# Side-chain swaps in a nanobody against a Planktothrix DUF4327 protein

Target, a DUF4327 domain-containing protein from Planktothrix: MSQKVIHPMDKLQRQVDSLVKSDIIKPSDSLWKIALLYGDEWKYWKQELLEFGFSMQDPLSELLAVEAWDEDED

Starting nanobody: QVQLQESGGGLVQAGGSLRVSCAASGRTFNIVGIAWFRQAPGKEREFLAAMTRGGSTTYGDSVRGRFTISRDYAKNSVDLQLDGLRPEDTAVYYCAALVPLRTGGRVRLDDYWGQGTQVTVSS

Structure prediction before any mutation:
């Protein structure tokens, strides 16, 4: 095993950031558009997003602004 | 271009059921997916459910278990079955389609909206 484990939401953020930088979607677009792009894989992220307080109408700019998905308690 | 038309709204008693349909026409082969929303007077538009081209679905938390999204291939529509209706479900129900738009060397995902269909639930 040579691959480090990355928080799943970091992967989503990077993919969404790439879509925004490519002008495919806008930062003002809502999460429901990402859900449609991801299909079956969306339920993998949906639970974490809901627990973090996101809704399907929230803009992608709020998703991209998250600096940490799990905070160091130490 | 994509045109969407909602239908199936109406007046129904509390506890009843209703099926709303989103019919798409025009360049429909490019649709990535269809989402359903509703908007009651004085409130923000609320996400209800979505279905991708491949058939994957997701639901909003407020309607989980009561509403079911499905595709009708004969009508070329994406339908939302509304069960266990309550007066607070009274709203205009909208569908939206997510479509790639190619302009020059760029691709952008645009959303197209129908005009909505009124659902009124009486006590």
């Amino acid at each position: 095993m040579s691959q480090k484990v990355i928080h799943p939401m970091d992967k989503l953020q990077r993919q969404v950031d790439s879509l925004v930088k490519s002008d495919i979607i806008k930062p003002s677009d809502s999460l429901w558009k990402i859900a449609l792009l991801y299909g079956d894989e969306w339920k993998y992220w949906k639970q974490e997003l809901l627990e973090f307080g996101f809704s399907m109408q929230d803009p992608l700019s709020e998703l991209l602004a998250v600096e940490a998905w799990d905070e160091d308690e130490d | 271009q994509v045109q969407l038309q909602e239908s199936g709204g109406g007046l129904v008693q509390a506890g009843g059921s209703l099926r709303v349909s989103c019919a798409a026409s025009g360049r429909t082969f490019n649709i990535v997916g269809i989402a359903w929303f509703r908007q009651a007077p004085g409130k923000e538009r609320e996400f209800l459910a979505a279905m991708t081209r491949g058939g994957s679905t997701t639901y909003g938390d407020s309607v989980r278990g009561r509403f079911t999204i499905s595709r009708d291939y004969a009508k070329n529509s994406v339908d939302l079955q509304l069960d266990g209706l309550r007066p607070e479900d009274t709203a205009v129900y909208y569908c939206a389609a997510l479509v790639p738009l190619r302009t020059g060397g760029r691709v952008r995902l645009d959303d197209y909206w129908g005009q909505g269909t009124q659902v009124t639930v009486s006590s």

The starting binder covered the target's helical Trp32, Lys33, Leu36 and Leu37, reaching loop residues Asp23 to Ile25 with CDR3, and Gly39, Asp40, Trp42 and Lys46 with CDR2. All structures and effects on binding were computed, and none was tested experimentally. Numbering is sequential along each chain, not by an antibody scheme, and every swap was in the binder.

## Round 1: Ser56 to Ile, Leu98 to Met, Arg108 to Ser

Ser56 hydrogen-bonded to target Asp40, Leu98 rested against target Lys33 and Leu36, and Arg108 grazed the target's Asp23 loop. Were the binder to take on these swaps, the predicted result would be a large loss of binding. No reliable pose emerged. Isoleucine's side chain cannot hydrogen-bond, which may have contributed.

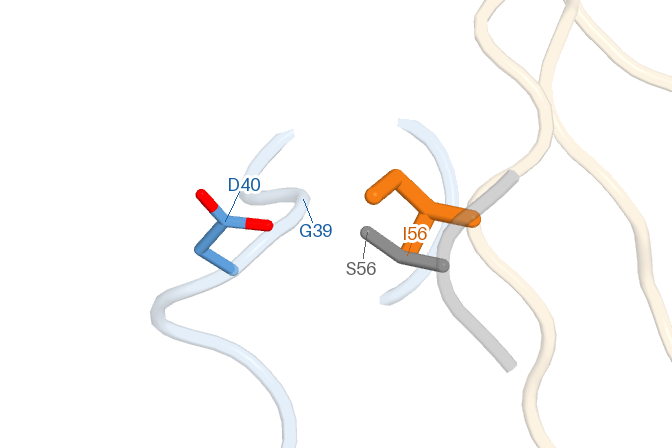
Ser56 to Ile beside target Gly39 and Asp40, with the old side chain gray, the new one orange and target residues blue. Each close-up shows one of several predicted models, with close polar atoms joined by dashes; some don't hold up in repeat predictions, and the text doesn't count them.

## Round 2: Gly33 to Met, Arg106 to Ala

Gly33 brushed target Leu36, while Arg106 formed a salt bridge with target Asp23. Against the best design so far, this variant was predicted to bind far more weakly. Its placement was uncertain. Alanine gave up the charge pair, and methionine may have crowded the helix.

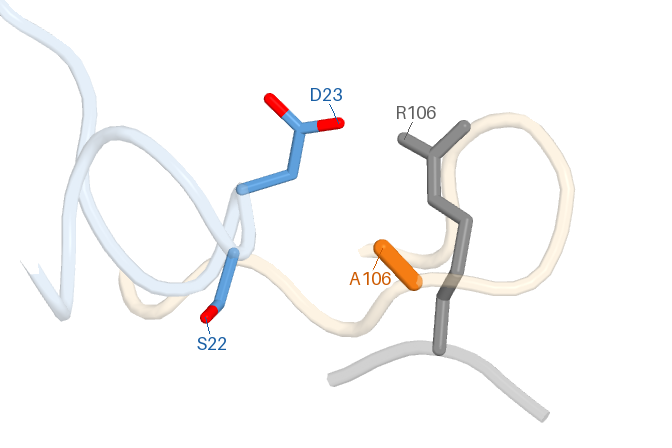
Arg106 to Ala beside target Ser22 and Asp23.

## Round 3: Gly33 to Ser, Ser56 to Gly, Val107 to Tyr

Gly33 and Val107 lay lightly against target Leu36 and the Asp23 loop respectively, and Ser56 bonded to target Asp40. After these swaps, the predicted affinity was much lower. The model found no dependable arrangement. Glycine, like isoleucine, offered Asp40 no polar side chain, a possible shared cause.

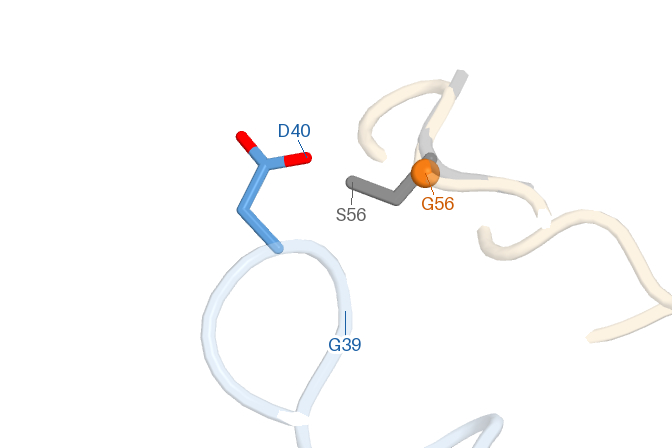
Ser56 to Gly near target Gly39 and Asp40, with the variant laid onto the earlier pose.

## Round 4: Val32 to Ile, Ser56 to Asn, Pro100 to Val

Val32 skimmed target Leu36, Ser56 bonded to target Asp40, and Pro100 had no lasting contact. In this variant, the modeled interaction was strengthened, and it became the best design so far. Ile32 reached target Leu37, Asn56 stayed against target Gly39 and Asp40 without serine's hydrogen bonds, and Val100 remained clear of the target. The added hydrophobic contact plausibly helped, though no swap was tested alone.

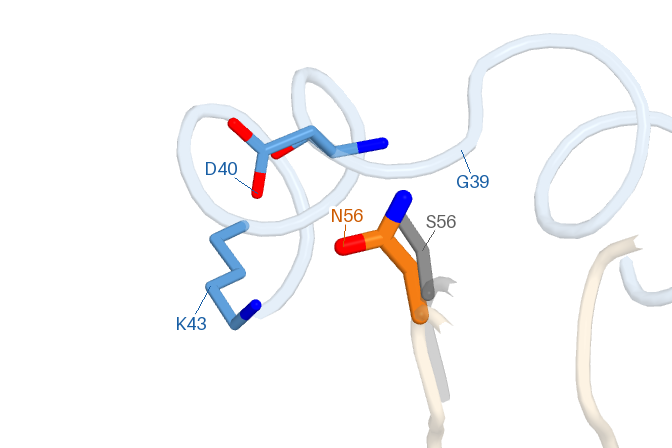
Ser56 to Asn beside target Gly39, Asp40 and Lys43.

## Round 5: Leu98 to Arg, Asp111 to Arg

Leu98 lay against target Lys33 and Leu36. Asp111 touched target Trp32 and formed a salt bridge with Lys33, despite the target's like-charged Asp29 nearby. Applied to this binder, the swaps were predicted to be detrimental. The binder adopted a different pose, with both arginines pairing with target Asp58 and Glu62. Repulsion from Lys33 probably favored the move.

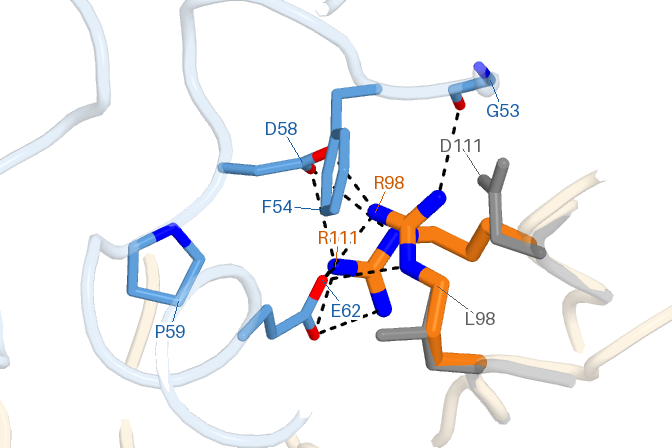
Leu98 to Arg and Asp111 to Arg near target Phe54, Asp58 and Glu62, with the old binder laid onto the new pose.

## Round 6: Val107 to Phe, Leu109 to Trp

Val107 grazed target Asp23 and Ile24. Leu109 nestled among target Ile24, Ile25 and Leu37, sharing a backbone hydrogen bond with Ile24. With both aromatics swapped in, the binder ended up far weaker in the prediction. No trustworthy complex formed, perhaps because this hydrophobic patch suited leucine's particular shape.

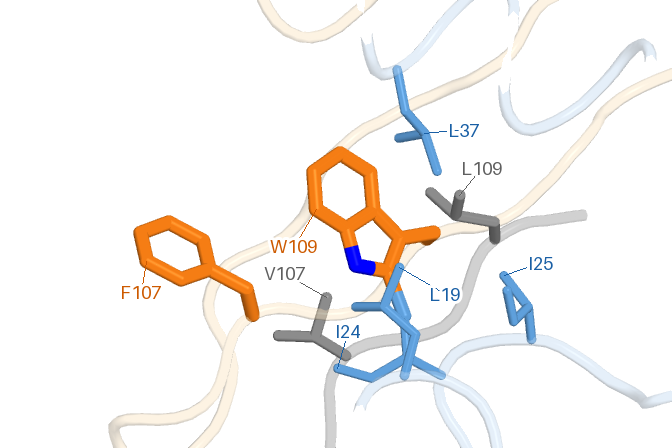
Leu109 to Trp and Val107 to Phe near target Ile24, Ile25 and Leu37.

## Round 7: Ile32 to Gly, Ala96 to Asn

Ile32 leaned on target Leu37, and Ala96 just reached target Trp32. Were the binder to take on this pair, a large loss of binding would be expected. The pose was unresolved. Glycine removed the side chain that met Leu37, and asparagine may have fitted poorly beside Trp32.

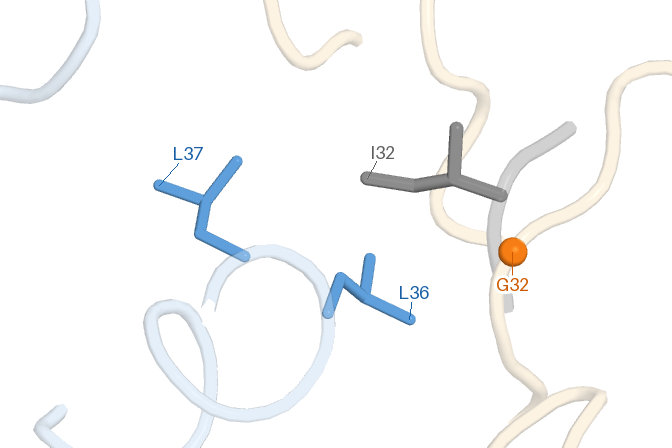
Ile32 to Gly beside target Leu36 and Leu37.

## Round 8: Ala50 to Gln, Thr58 to Gln

Ala50 touched target Leu36, and Thr58 by now hydrogen-bonded to target Lys46. The variant was predicted to bind tighter than the best design so far, and replaced it. Gln50 kept Leu36 and added a hydrogen bond to the backbone of target Trp32. Gln58 kept the Lys46 bond while lying against target Trp42 and Met56. Glutamine's reach and polar tip apparently suited these sites, though either swap could have carried the gain.

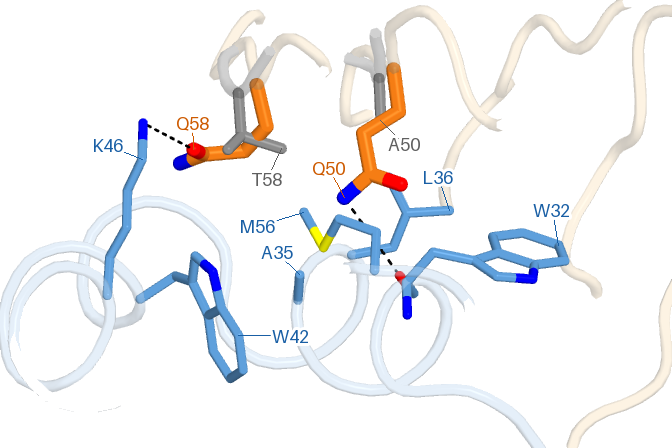
Thr58 to Gln and Ala50 to Gln among target Trp32, Leu36, Trp42, Lys46 and Met56.

## Round 9: Ala96 to Trp, Leu109 to Met

Ala96 sat at the edge of target Trp32, and Leu109 against target Ile25 and Leu37. After these swaps, the computed affinity was far lower. The binder could not be placed reliably. Position 96 may have had little spare room, so the conservative methionine swap was not necessarily responsible.

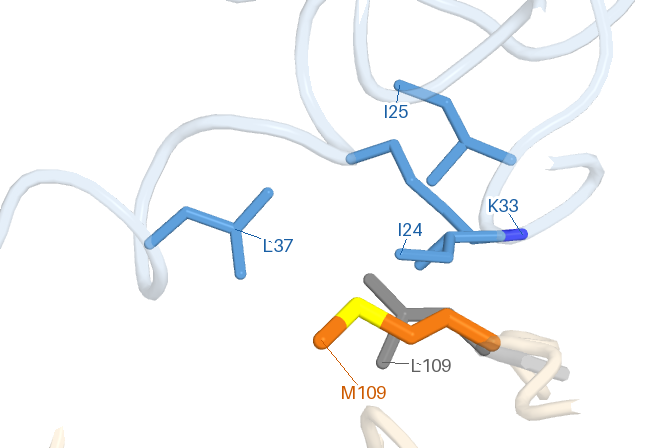
Leu109 to Met near target Ile24, Ile25, Lys33 and Leu37.

## Round 10: Leu98 to Phe, Asp111 to Phe

Both original residues met target Lys33, Leu98 through nonpolar contact and Asp111 through charge. In the double phenylalanine variant, the predicted interaction was greatly weakened. No convincing pose remained. Losing the lysine's acidic partner was a likely cost.

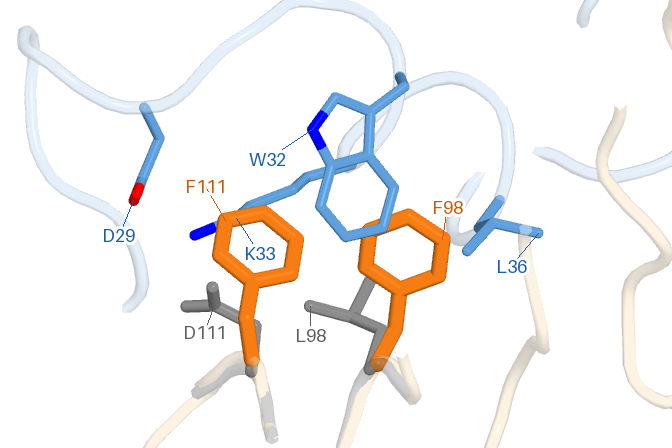
Asp111 to Phe and Leu98 to Phe near target Trp32, Lys33 and Leu36, with the variant laid onto the earlier pose.

## Round 11: Gln50 to Tyr, Thr52 to Tyr

Both residues flanked target Leu36, and Gln50 bonded to the backbone of target Trp32. The tyrosines were predicted to be highly detrimental. The model settled on no clear complex, possibly because the rings crowded the helix.

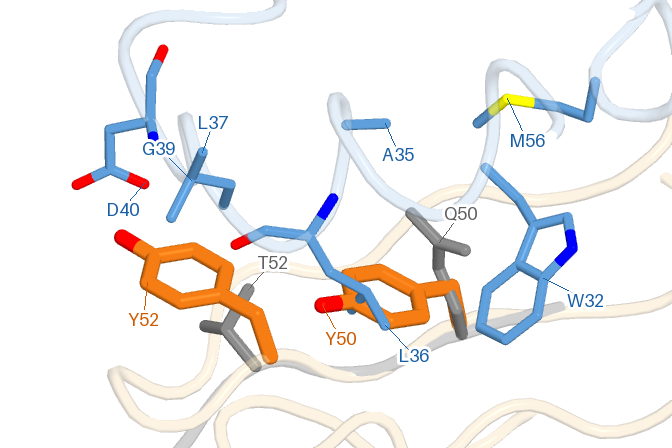
Gln50 to Tyr and Thr52 to Tyr near target Trp32, Leu36 and Asp40, with the variant laid onto the earlier pose.

## Round 12: Leu98 to Tyr, Arg108 to Asn

Leu98 covered target Lys33 and Leu36, whereas Arg108 only brushed target Asp23 and Ile24. With these swapped in, the modeled binder ended up much weaker. Its position was indeterminate. Together with the earlier replacements, this suggested a close fit around Leu98.

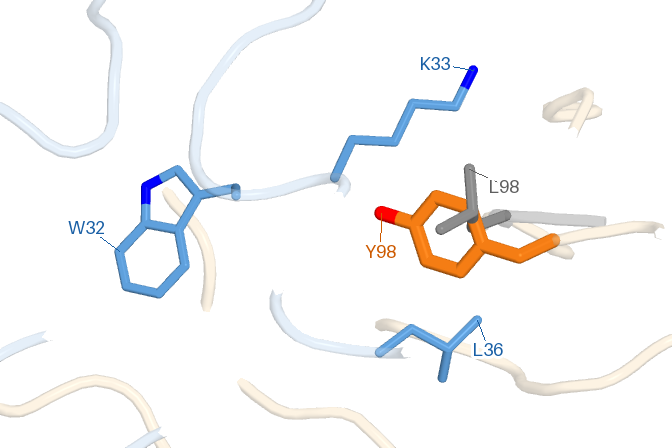
Leu98 to Tyr beside target Trp32, Lys33 and Leu36.

## Round 13: Gln50 to Tyr, Asp111 to Leu

Gln50 bonded to target Trp32's backbone, and Asp111 paired with target Lys33. Were both replaced in this way, the expected result would be a severe loss of binding. No credible pose appeared. Leucine ended the like-charge encounter with target Asp29, but the salt bridge it sacrificed may have mattered more.

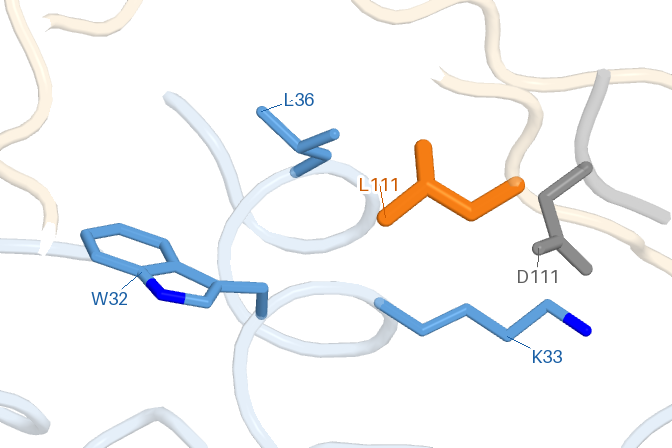
Asp111 to Leu beside target Trp32, Lys33 and Leu36.

## Round 14: Gly33 to Trp, Val107 to Phe, Leu109 to Lys

Gly33 and Val107 made glancing contacts with target Leu36 and Ile24 respectively, while Leu109 lay on target Ile25 and Leu37. This variant was predicted to bind far more weakly than the best design so far. It lacked a dependable pose. A charge on that hydrophobic patch would be costly, as might the added bulk.

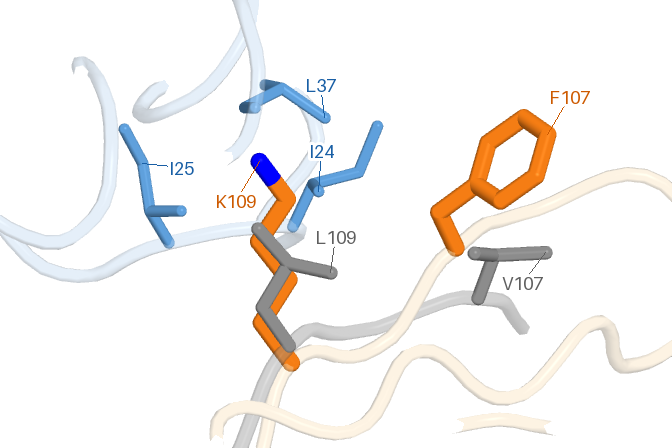
Val107 to Phe and Leu109 to Lys near target Ile24, Ile25 and Leu37, with the variant laid onto the earlier pose.

## Round 15: Gln50 to Phe, Arg108 to Tyr, Leu109 to Tyr

Gln50 bonded to target Trp32, Arg108 skirted target Asp23 and Ile24, and Leu109 met target Ile25 and Leu37. After these swaps, the predicted affinity was much lower. Phe50 contacted target Ala35, Leu36 and Met56, both tyrosines touched target Ile24, and Tyr109 retained leucine's contacts. However, the Trp32 hydrogen bond disappeared, binder Phe47 left target Trp32 and Gln57, and binder Thr52 left target Leu36. The rings seemingly gained contacts by disturbing the existing fit.

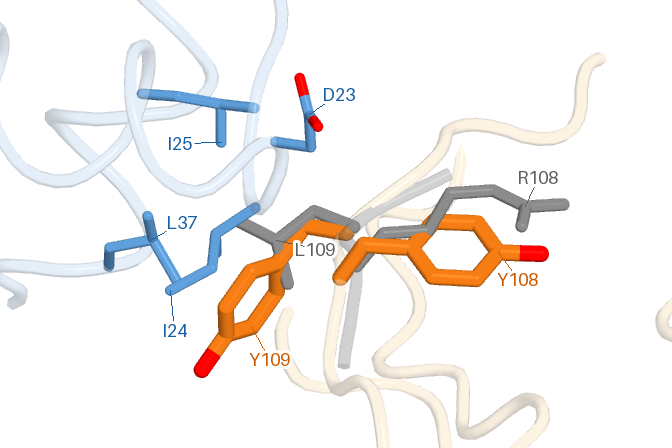
Leu109 to Tyr and Arg108 to Tyr near target Asp23, Ile24, Ile25 and Leu37.

## Round 16: Gln50 to Leu, Leu98 to Tyr

Both original residues touched target Leu36, with Gln50 also bonding to target Trp32. In this variant, the computed interaction was sharply weakened. The pose was unreliable. Leucine probably kept glutamine's bulk without its hydrogen bond, although Tyr98 had also accompanied an earlier large loss.

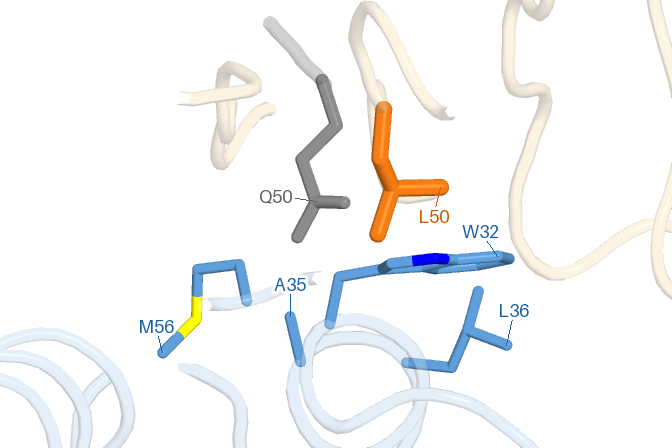
Gln50 to Leu among target Trp32, Ala35, Leu36 and Met56.

## Round 17: Gln50 to Arg, Val107 to Arg

Gln50 lay between target Trp32 and Leu36, and Val107 on the fringe of target Asp23 and Ile24. The arginines were predicted to be very detrimental. No well-defined complex resulted. Arginine can donate hydrogen bonds, but was perhaps too long and charged for position 50.

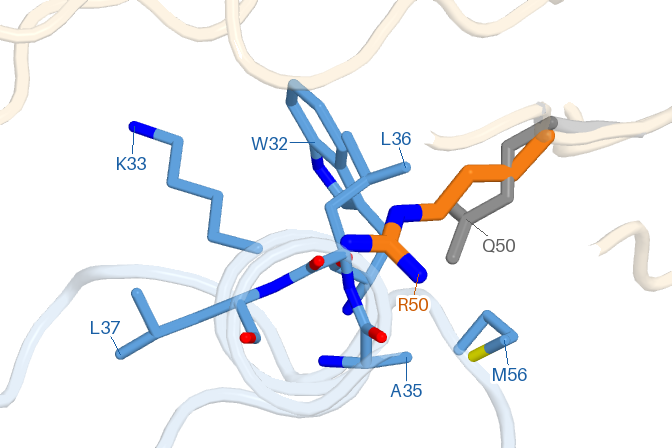
Gln50 to Arg near target Trp32, Lys33 and Leu36, with the variant laid onto the earlier pose.

## Round 18: Asn30 to Asp, Thr52 to Ser

Asn30 had no persistent target contact, and Thr52 rested on target Leu36. With these swapped in, the binder ended up stronger in the prediction and became the best design so far. Asp30 stayed clear of the target, and Ser52 only grazed target Leu36 and Gly39. The contacts did not explain the gain.

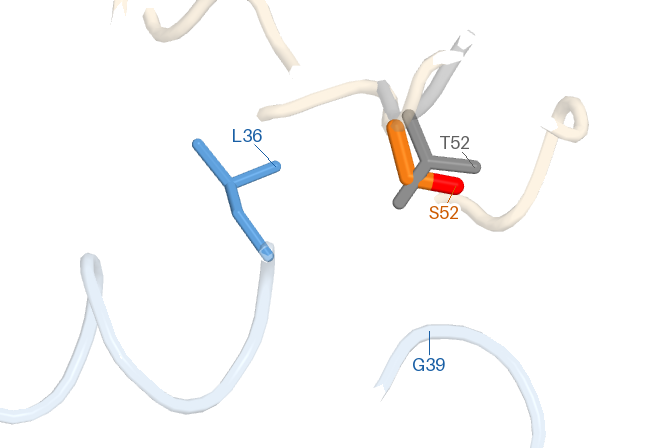
Thr52 to Ser beside target Leu36 and Gly39.

## The resulting design and what the target wants

The overall best design: QVQLQESGGGLVQAGGSLRVSCAASGRTFDIIGIAWFRQAPGKEREFLAQMSRGGNTQYGDSVRGRFTISRDYAKNSVDLQLDGLRPEDTAVYYCAALVVLRTGGRVRLDDYWGQGTQVTVSS

It carried Asp30, Ile32, Gln50, Ser52, Asn56, Gln58 and Val100, had a confidently modeled interface, and was predicted to bind far better than the start.

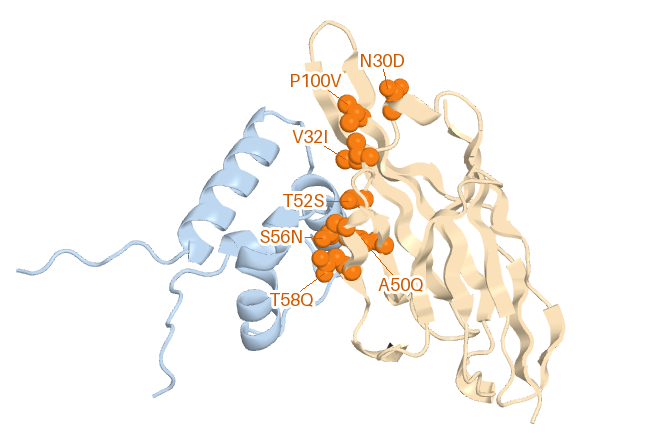
The final complex, with the target pale blue, the binder pale orange and side chains differing from the start as orange spheres.

Because swaps always came in groups, single-position preferences remain inferences. The predictions favored a hydrophobic center: binder Ala35, Phe37 and Phe47 around target Trp32, Leu98 on target Lys33 and Leu36, Ile32 on target Leu37, and Leu109 on target Ile25 and Leu37 with its backbone bonded to Ile24.

Around that center, they favored neutral polar side chains: Gln50 for target Trp32's backbone, Asn56 for target Asp40 (hydrogen-bonded in the final model), Gln58 for target Lys46, and a small residue at binder position 52. Target Lys33 was best served by acidic Asp111.

The predictions disfavored replacing binder Leu98, Leu109 or Asp111, enlarging Gly33, Ala96 or Val107, and putting large hydrophobic or charged residues at position 50. Every variant that introduced an aromatic ring was predicted to bind far worse.